# Reading a minibinder's interface with a bacterial cytotoxin

The target is a bacterial cytotoxin, or possibly one domain of it: MQPLKIRIPKETRELIRKMHPVLKRKVRAGLDEIVNNPGVGNPLQAELMGLQSFQIGKFRIIYRIKSKVIEIVAIGPRRTIYEETLRLVQREERKEKERL

The starting design is a helical minibinder of 93 residues: DLEELEDMIDELLIGFELNEGYSKEKEKILFRALRAFASNPNASSSDINKVVESLGLSALSTALFREVVEAMKDVPPEKGFKIIDKFEKEYLQ

The predicted pose of the binder on its target:
Amino acid sequence: MQPLKIRIPKETRELIRKMHPVLKRKVRAGLDEIVNNPGVGNPLQAELMGLQSFQIGKFRIIYRIKSKVIEIVAIGPRRTIYEETLRLVQREERKEKERL
Amino acid sequence: DLEELEDMIDELLIGFELNEGYSKEKEKILFRALRAFASNPNASSSDINKVVESLGLSALSTALFREVVEAMKDVPPEKGFKIIDKFEKEYLQ
């Protein structure tokens, strides 16, 4: 199978830079697993349909596959990741409408 | 697209910094390889694989490295060098 492209948005890159080294290592391992098997995450429901969640302890990597590209949408604690992801998706939708 | 290439190189450097066995010496080798590929758009898969193995790149870093090399083919070498120089100064001094 041809490997998919992966993209890590600027906000997510900055978040990774600030992480404690132990968490960074876990995040890297999780991203490696997603690259190797894009279907490894759990599908999200409702307003977040189309997104997948990969678990790293108390943290989640939220990603989606669109047009053969794996886009990393959010990384954060389980407690807050749904709200944060929804905020990002809603912001993305508003920007898309403004460009029409 | 020069802005896209900048983003892709930044992505690669995040991935590389996360690599097991990361060192400033390996980072210098990565920048040297990036310049070589910027100068030679006819790079083969074998050439890319040599760099991947030499640096011990993870799956993430390998995917990002391949995309950067491909993107450089669409950018004039002199502009690619400017971007690489910017990141090398930022990351190494």

Structures and changes in binding all come from a computational model, and nothing here is measured in the lab.

The binder meets the target mainly with two helices. On helix 1, acidic D7, D10 and E11 face the target's R7, R13 and R17, while I14 and L18 lie against target I16 and its neighbors. Helix 4 runs from target D32 to the strand carrying K5 and I6.

Each candidate is compared with the parent, the best design so far. Mutations always refer to the binder.

## 1. What do E11D and E67M do?

E11 forms salt bridges with target R7 and R13 and a hydrogen bond to the I8 backbone. E67 rests against target K5.

Prediction: Computed binding goes down sharply, with no reliable pose. Aspartate may be too short to reach all of E11's partners, though E67M could also be responsible.

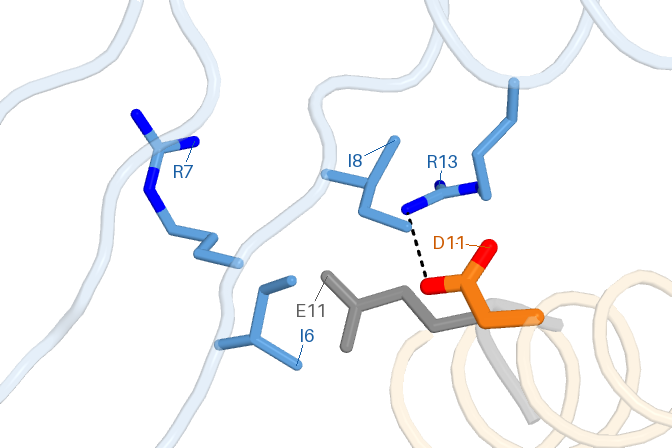
E11D near target I6, R7, I8 and R13, with the old side chain gray, the new one orange and target residues blue. These views use one predicted model apiece and draw its polar contacts as dashes; the description keeps to bonds found in a majority of the models.

## 2. How do A59I, L60K and E67Y fare?

The backbones of A59 and L60 hydrogen-bond to target D32. L60 also packs against target I6 and L31, and E67 against K5.

Prediction: The set is computed to be unfavorable, and its placement is uncertain. One plausible cost is putting a charged lysine on a hydrophobic patch.

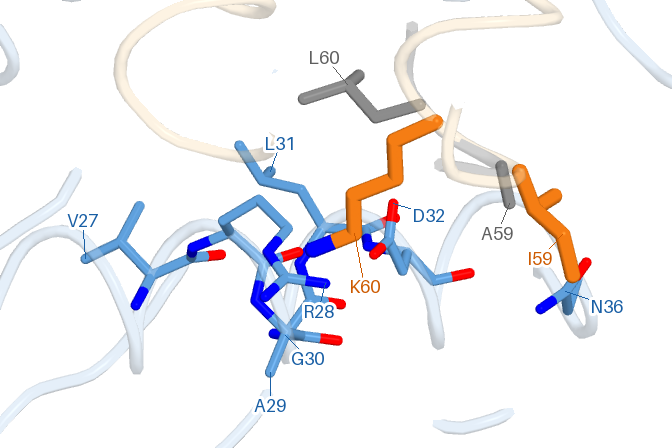
L60K and A59I laid onto the parent's pose, near target R28, L31, D32 and N36.

## 3. What about E20Y with A59Q?

E20, in a loop, only grazes target R28. A59 sits against target D32.

Prediction: The pair is predicted to weaken binding. Without a dependable pose, the cause stays open.

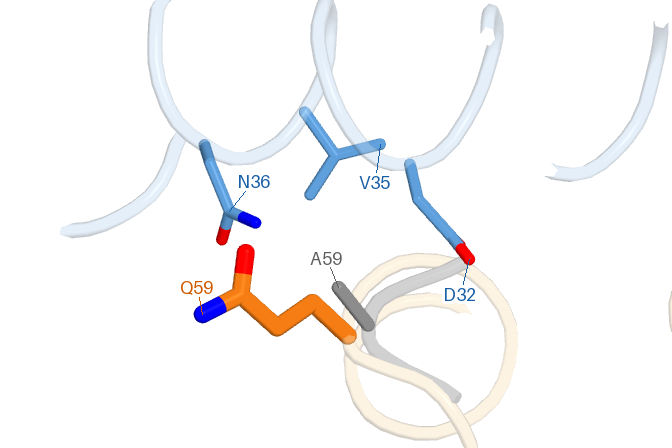
A59Q laid onto the parent's pose, beside target D32, V35 and N36.

## 4. What follows from D7W, E67L and Y91L?

D7 pairs with target R13, E67 touches K5, and Y91, on helix 5, hydrogen-bonds to R17.

Prediction: Computed binding falls steeply, and the model cannot settle on a pose. Three polar groups leave a positively charged surface together, which probably costs more than added hydrophobicity repays.

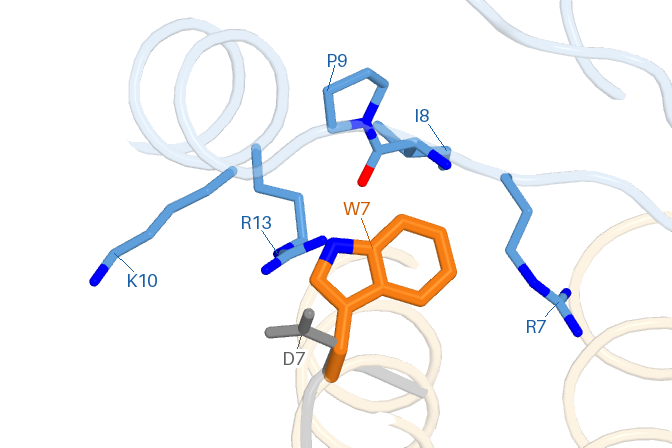
D7W laid onto the parent's pose, near target R7, K10 and R13.

## 5. How does the binder take M8D and A59N?

M8 has no consistent target contact, while A59 meets target D32 at the start of helix 4.

Prediction: The combination is computed to be unfavorable, with no trustworthy pose to explain why. The starting design remains the parent.

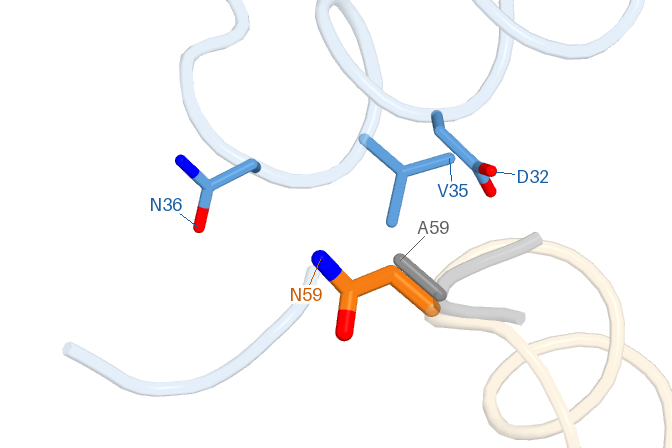
A59N beside target D32, V35 and N36.

## 6. What changes with L60I and E67N?

L60 lies on target I6 and L31, with its backbone bonded to D32. E67 leans on target K5.

Prediction: The pair is predicted to strengthen binding greatly, and both mutations are carried forward. I60 keeps the leucine's contacts and adds target V35, while N67 hydrogen-bonds to the backbone of target I6. Isoleucine's branching may fit the hydrophobic patch better, and asparagine's amide suits an exposed strand edge. Their separate contributions are unknown.

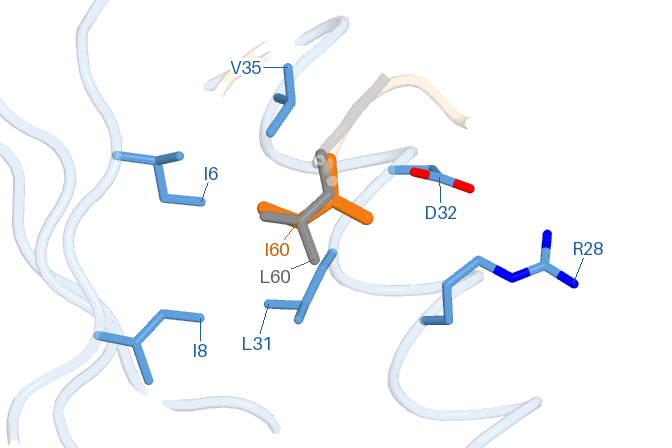
L60I among target I6, I8, R28, L31, D32 and V35.

## 7. What do I14L, G15I and A59P do together?

I14 packs against target R13, I16 and R17. G15 makes no steady contact, and A59 touches and hydrogen-bonds to target D32.

Prediction: Computed binding goes up, and all three join the parent. L14 keeps target R13 and I16 but leaves R17, and I15 reaches I8. P59 gives up the backbone hydrogen bond and rests on target D32 and N36. Filling the space beside glycine may help, as may proline's rigidity at the start of a helix, but no mutation is tested alone.

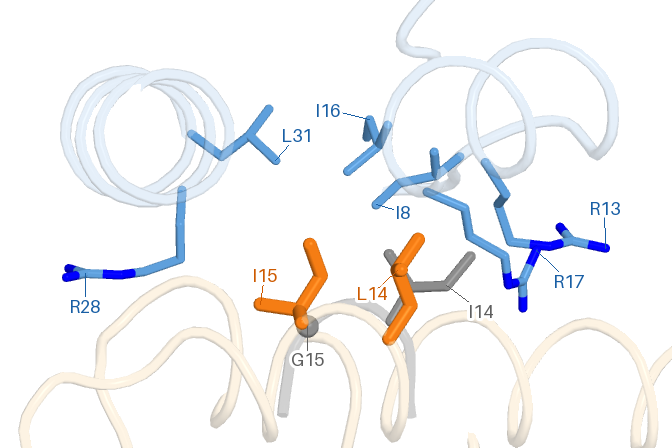
I14L and G15I near target I8, R13, I16 and R17.

## 8. What is the effect of L18I, N19S and S39R?

L18 lies against target K24 and R28. N19 brushes R28, and S39 has no regular target contact.

Prediction: Computed binding is essentially unchanged, so the parent stays. The new residues repeat the old contact pattern, which likely explains the tie.

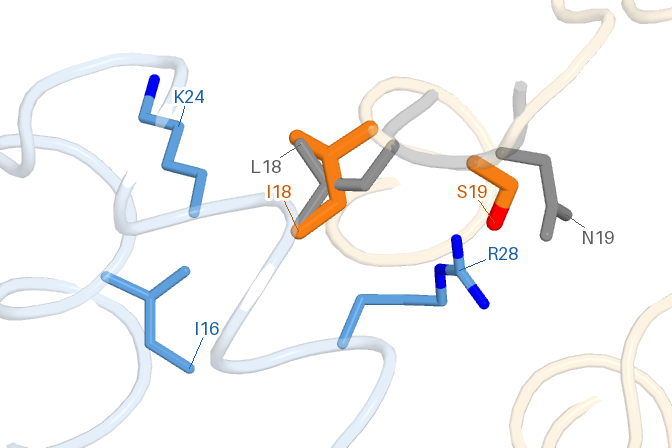
L18I and N19S near target I16, K24 and R28.

## 9. How do D10E, L18I and A63L play out?

D10 bridges target R13 and R17, L18 contacts K24 and R28, and A63 just reaches I6 and V35.

Prediction: The trio is computed to be strongly unfavorable. L63 spreads over target P3, K5, I6 and V35, and I18 adds R25. However, E10 pairs only with R13, and binder Y91 also loses R17. The extra packing may not make up for those lost polar bonds.

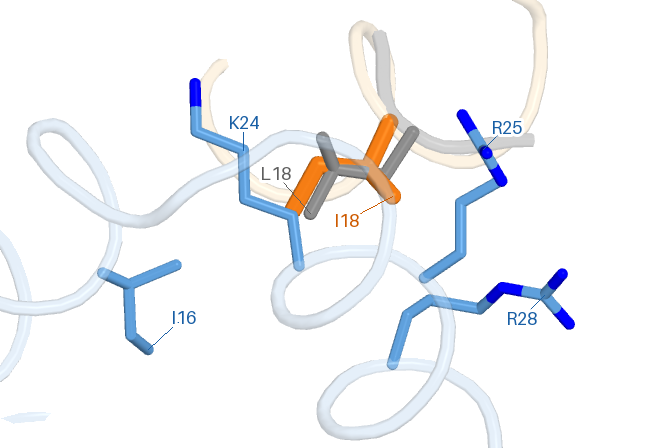
L18I beside target I16, K24, R25 and R28.

## 10. What happens with L18I, I29E and L64A?

L18 meets target K24 and R28, and L64 covers target I6. I29, on helix 2, has no steady target contact.

Prediction: Binding is predicted to weaken greatly, and no convincing pose emerges. Since L18I is tolerated in candidate 8, the other two are likelier causes: alanine could leave target I6 uncovered, and glutamate could disturb the binder's fold.

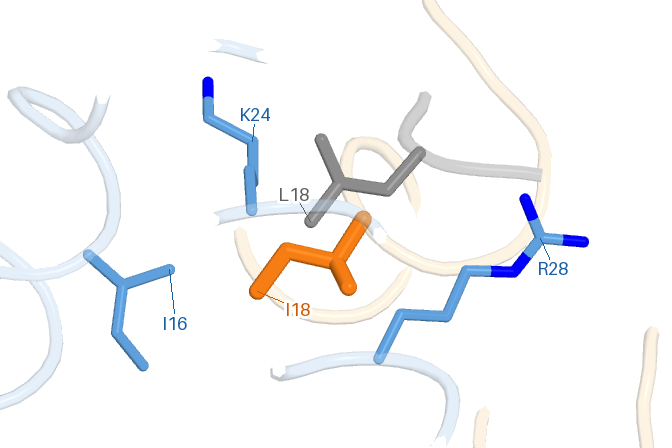
L18I near target I16, K24 and R28.

## 11. Where do M8L, E20R and N67E lead?

In this parent, M8 packs against target R7, E20 skims R28, and N67 bonds to the I6 backbone.

Prediction: Computed binding drops a long way, leaving the pose uncertain. Restoring glutamate at 67 may forfeit the strand hydrogen bond, and binder R20 may be repelled by target R28.

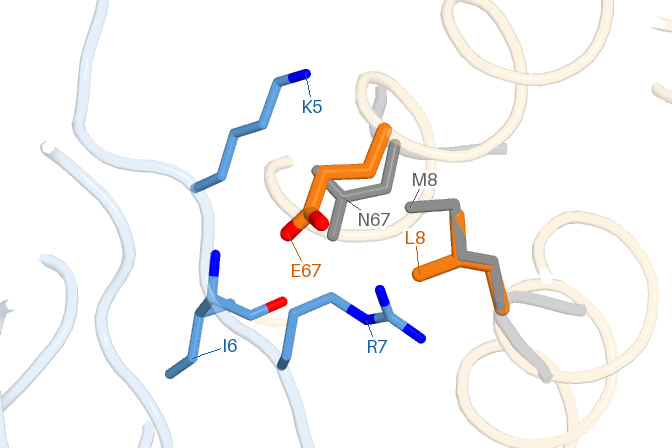
N67E and M8L laid onto the parent's pose, near target K5, I6 and R7.

## 12. What comes of E11I and P59K?

E11 makes polar bonds to target R7, R13 and the I8 backbone. P59 lies on target D32 and N36.

Prediction: The pair is computed to be highly unfavorable. I11 still touches those three residues but cannot make the polar bonds, and K59 only grazes N36. Binder S58 loses its hydrogen bond to target D32, and I15 comes off I8. Both helices appear to lose their grip.

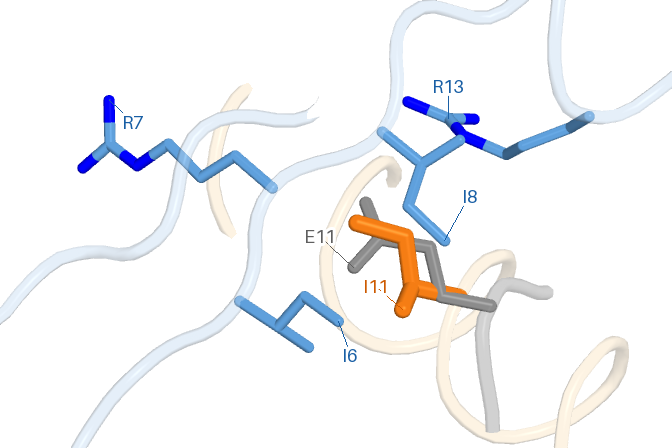
E11I near target I6, R7, I8 and R13.

## 13. How do D10E and A63L fare as a pair?

D10 forms salt bridges to target R13 and R17, and A63 lightly touches I6 and V35. This is candidate 9 without L18I.

Prediction: Binding is predicted to weaken, though less than in candidate 9. Again L63 gains packing while E10 and Y91 lose target R17. The longer acid may be poorly placed, or the leucine may crowd the strand.

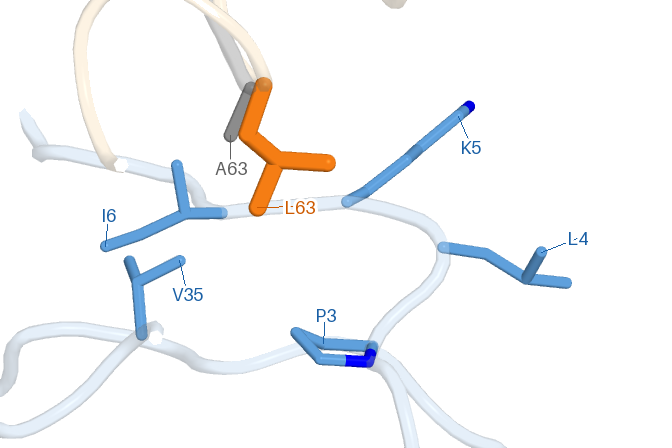
A63L near target P3, L4, K5, I6 and V35.

## 14. What do D10N and S58P bring?

D10 pairs with target R13 and R17. S58, in the loop before helix 4, hydrogen-bonds to target D32.

Prediction: Computed binding goes down heavily, with no well-defined pose. Asparagine lacks the charge and proline lacks the hydroxyl, so two polar anchors probably suffer at once.

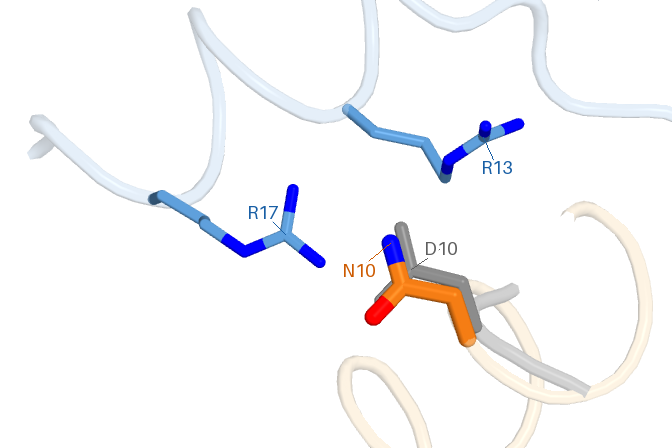
D10N laid onto the parent's pose, beside target R13 and R17.

## 15. What about S58G with L64I?

S58 bonds to target D32, and L64 sits on target I6.

Prediction: These mutations are predicted to weaken binding substantially. I64 still touches I6, but G58 makes no lasting contact, and helix 1's E4 and M8 lose target R7. The missing serine hydroxyl is a plausible cause, although L64I may contribute.

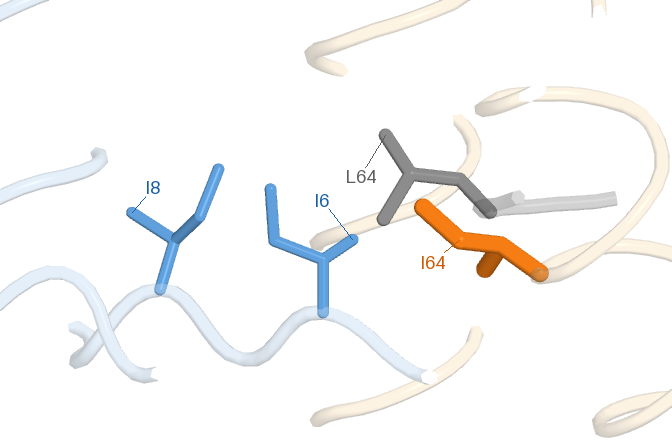
L64I beside target I6 and I8.

## 16. How does the interface respond to D7E, D10E and E11I?

All three original acids pair with target R13. D10 also reaches R17, and E11 reaches R7 and the I8 backbone.

Prediction: The set is computed to be unfavorable. E7 and E10 keep the salt bridges, but I11 makes no polar bonds, which may account for the decline. Binder Y91 also loses target R17, as in every candidate with D10E.

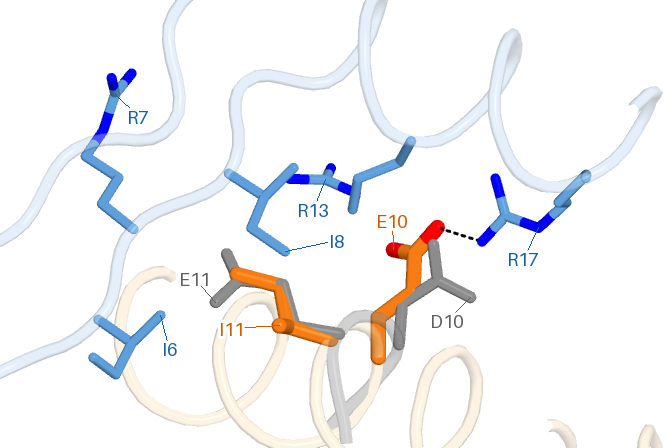
E11I and D10E near target I6, R7, I8, R13 and R17.

## 17. What do E11N and D47E change?

E11 has its two salt bridges and its hydrogen bond to the backbone of target I8. D47, on helix 3, has no steady target contact.

Prediction: Computed binding stays about level, and the parent is kept. N11 loses the salt bridges but hydrogen-bonds to both target R13 and the I8 backbone. Hydrogen bonding may matter more than charge here, since E11D keeps the charge yet appears in a candidate predicted to bind far more weakly.

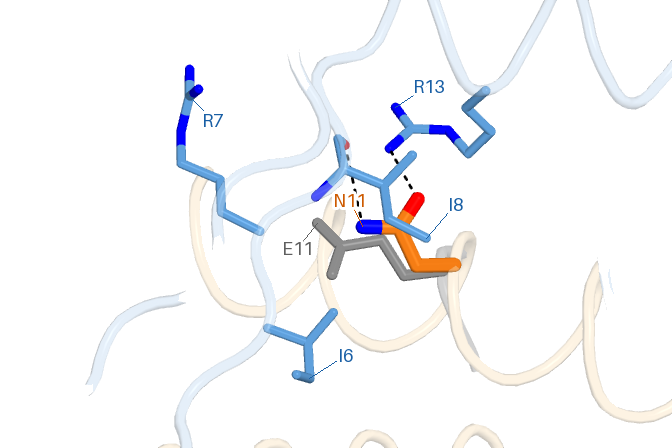
E11N near target I6, R7, I8 and R13.

## 18. What happens with L14Y and L18F?

L14 packs against target R13 and I16, and L18 against K24 and R28.

Prediction: The pair is computed to be very unfavorable, and the model finds no firm pose. Two aromatic rings may be too bulky for this stretch between helices.

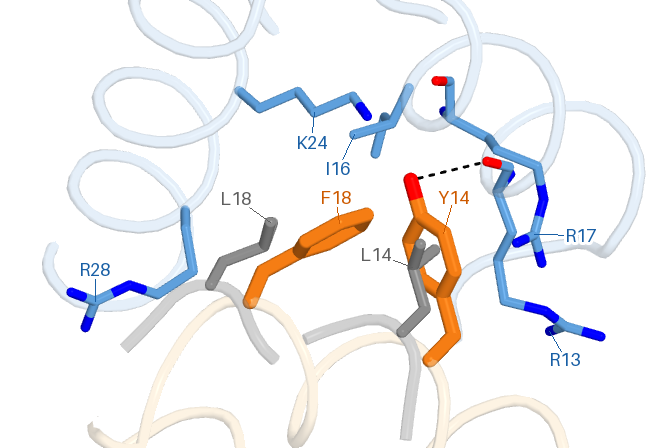
L14Y and L18F near target R13, I16, R17, K24 and R28.

## What this target wants

The best design is candidate 7, carrying I14L, G15I, A59P, L60I and E67N: DLEELEDMIDELLLIFELNEGYSKEKEKILFRALRAFASNPNASSSDINKVVESLGLSPISTALFRNVVEAMKDVPPEKGFKIIDKFEKEYLQ

It has a confidently modelled interface and is predicted to bind far more strongly than the starting design.

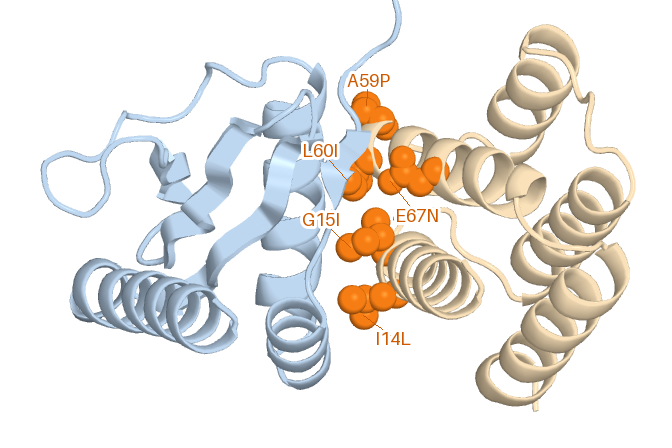
The final complex, with the target pale blue, the binder pale orange and side chains that differ from the start as orange spheres.

Because mutations come in groups, single-position lessons are inferences. On helix 1, the predictions favor acids at 4, 7 and 10 facing target R7, R13 and R17, with aspartate at 10 and support from binder Y91. Position 11 appears to need a side chain that hydrogen-bonds to the target's I8 backbone, as glutamate and asparagine do. Medium aliphatic residues suit 14, 15 and 18, against target I16, I8 and the stems of K24 and R28.

Around helix 4, the predictions favor S58 bonding to target D32, proline at 59, and I60 and L64 covering the hydrophobic patch around target I6. Alanine remains the choice at 63, and asparagine at 67 meets the strand's backbone.

They disfavor candidates that replace polar anchors with hydrophobic residues, put lysine at 59 or 60, enlarge 63 or place aromatics at both 14 and 18. Extra packing alone is a poor guide, especially when salt bridges or hydrogen bonds disappear with it.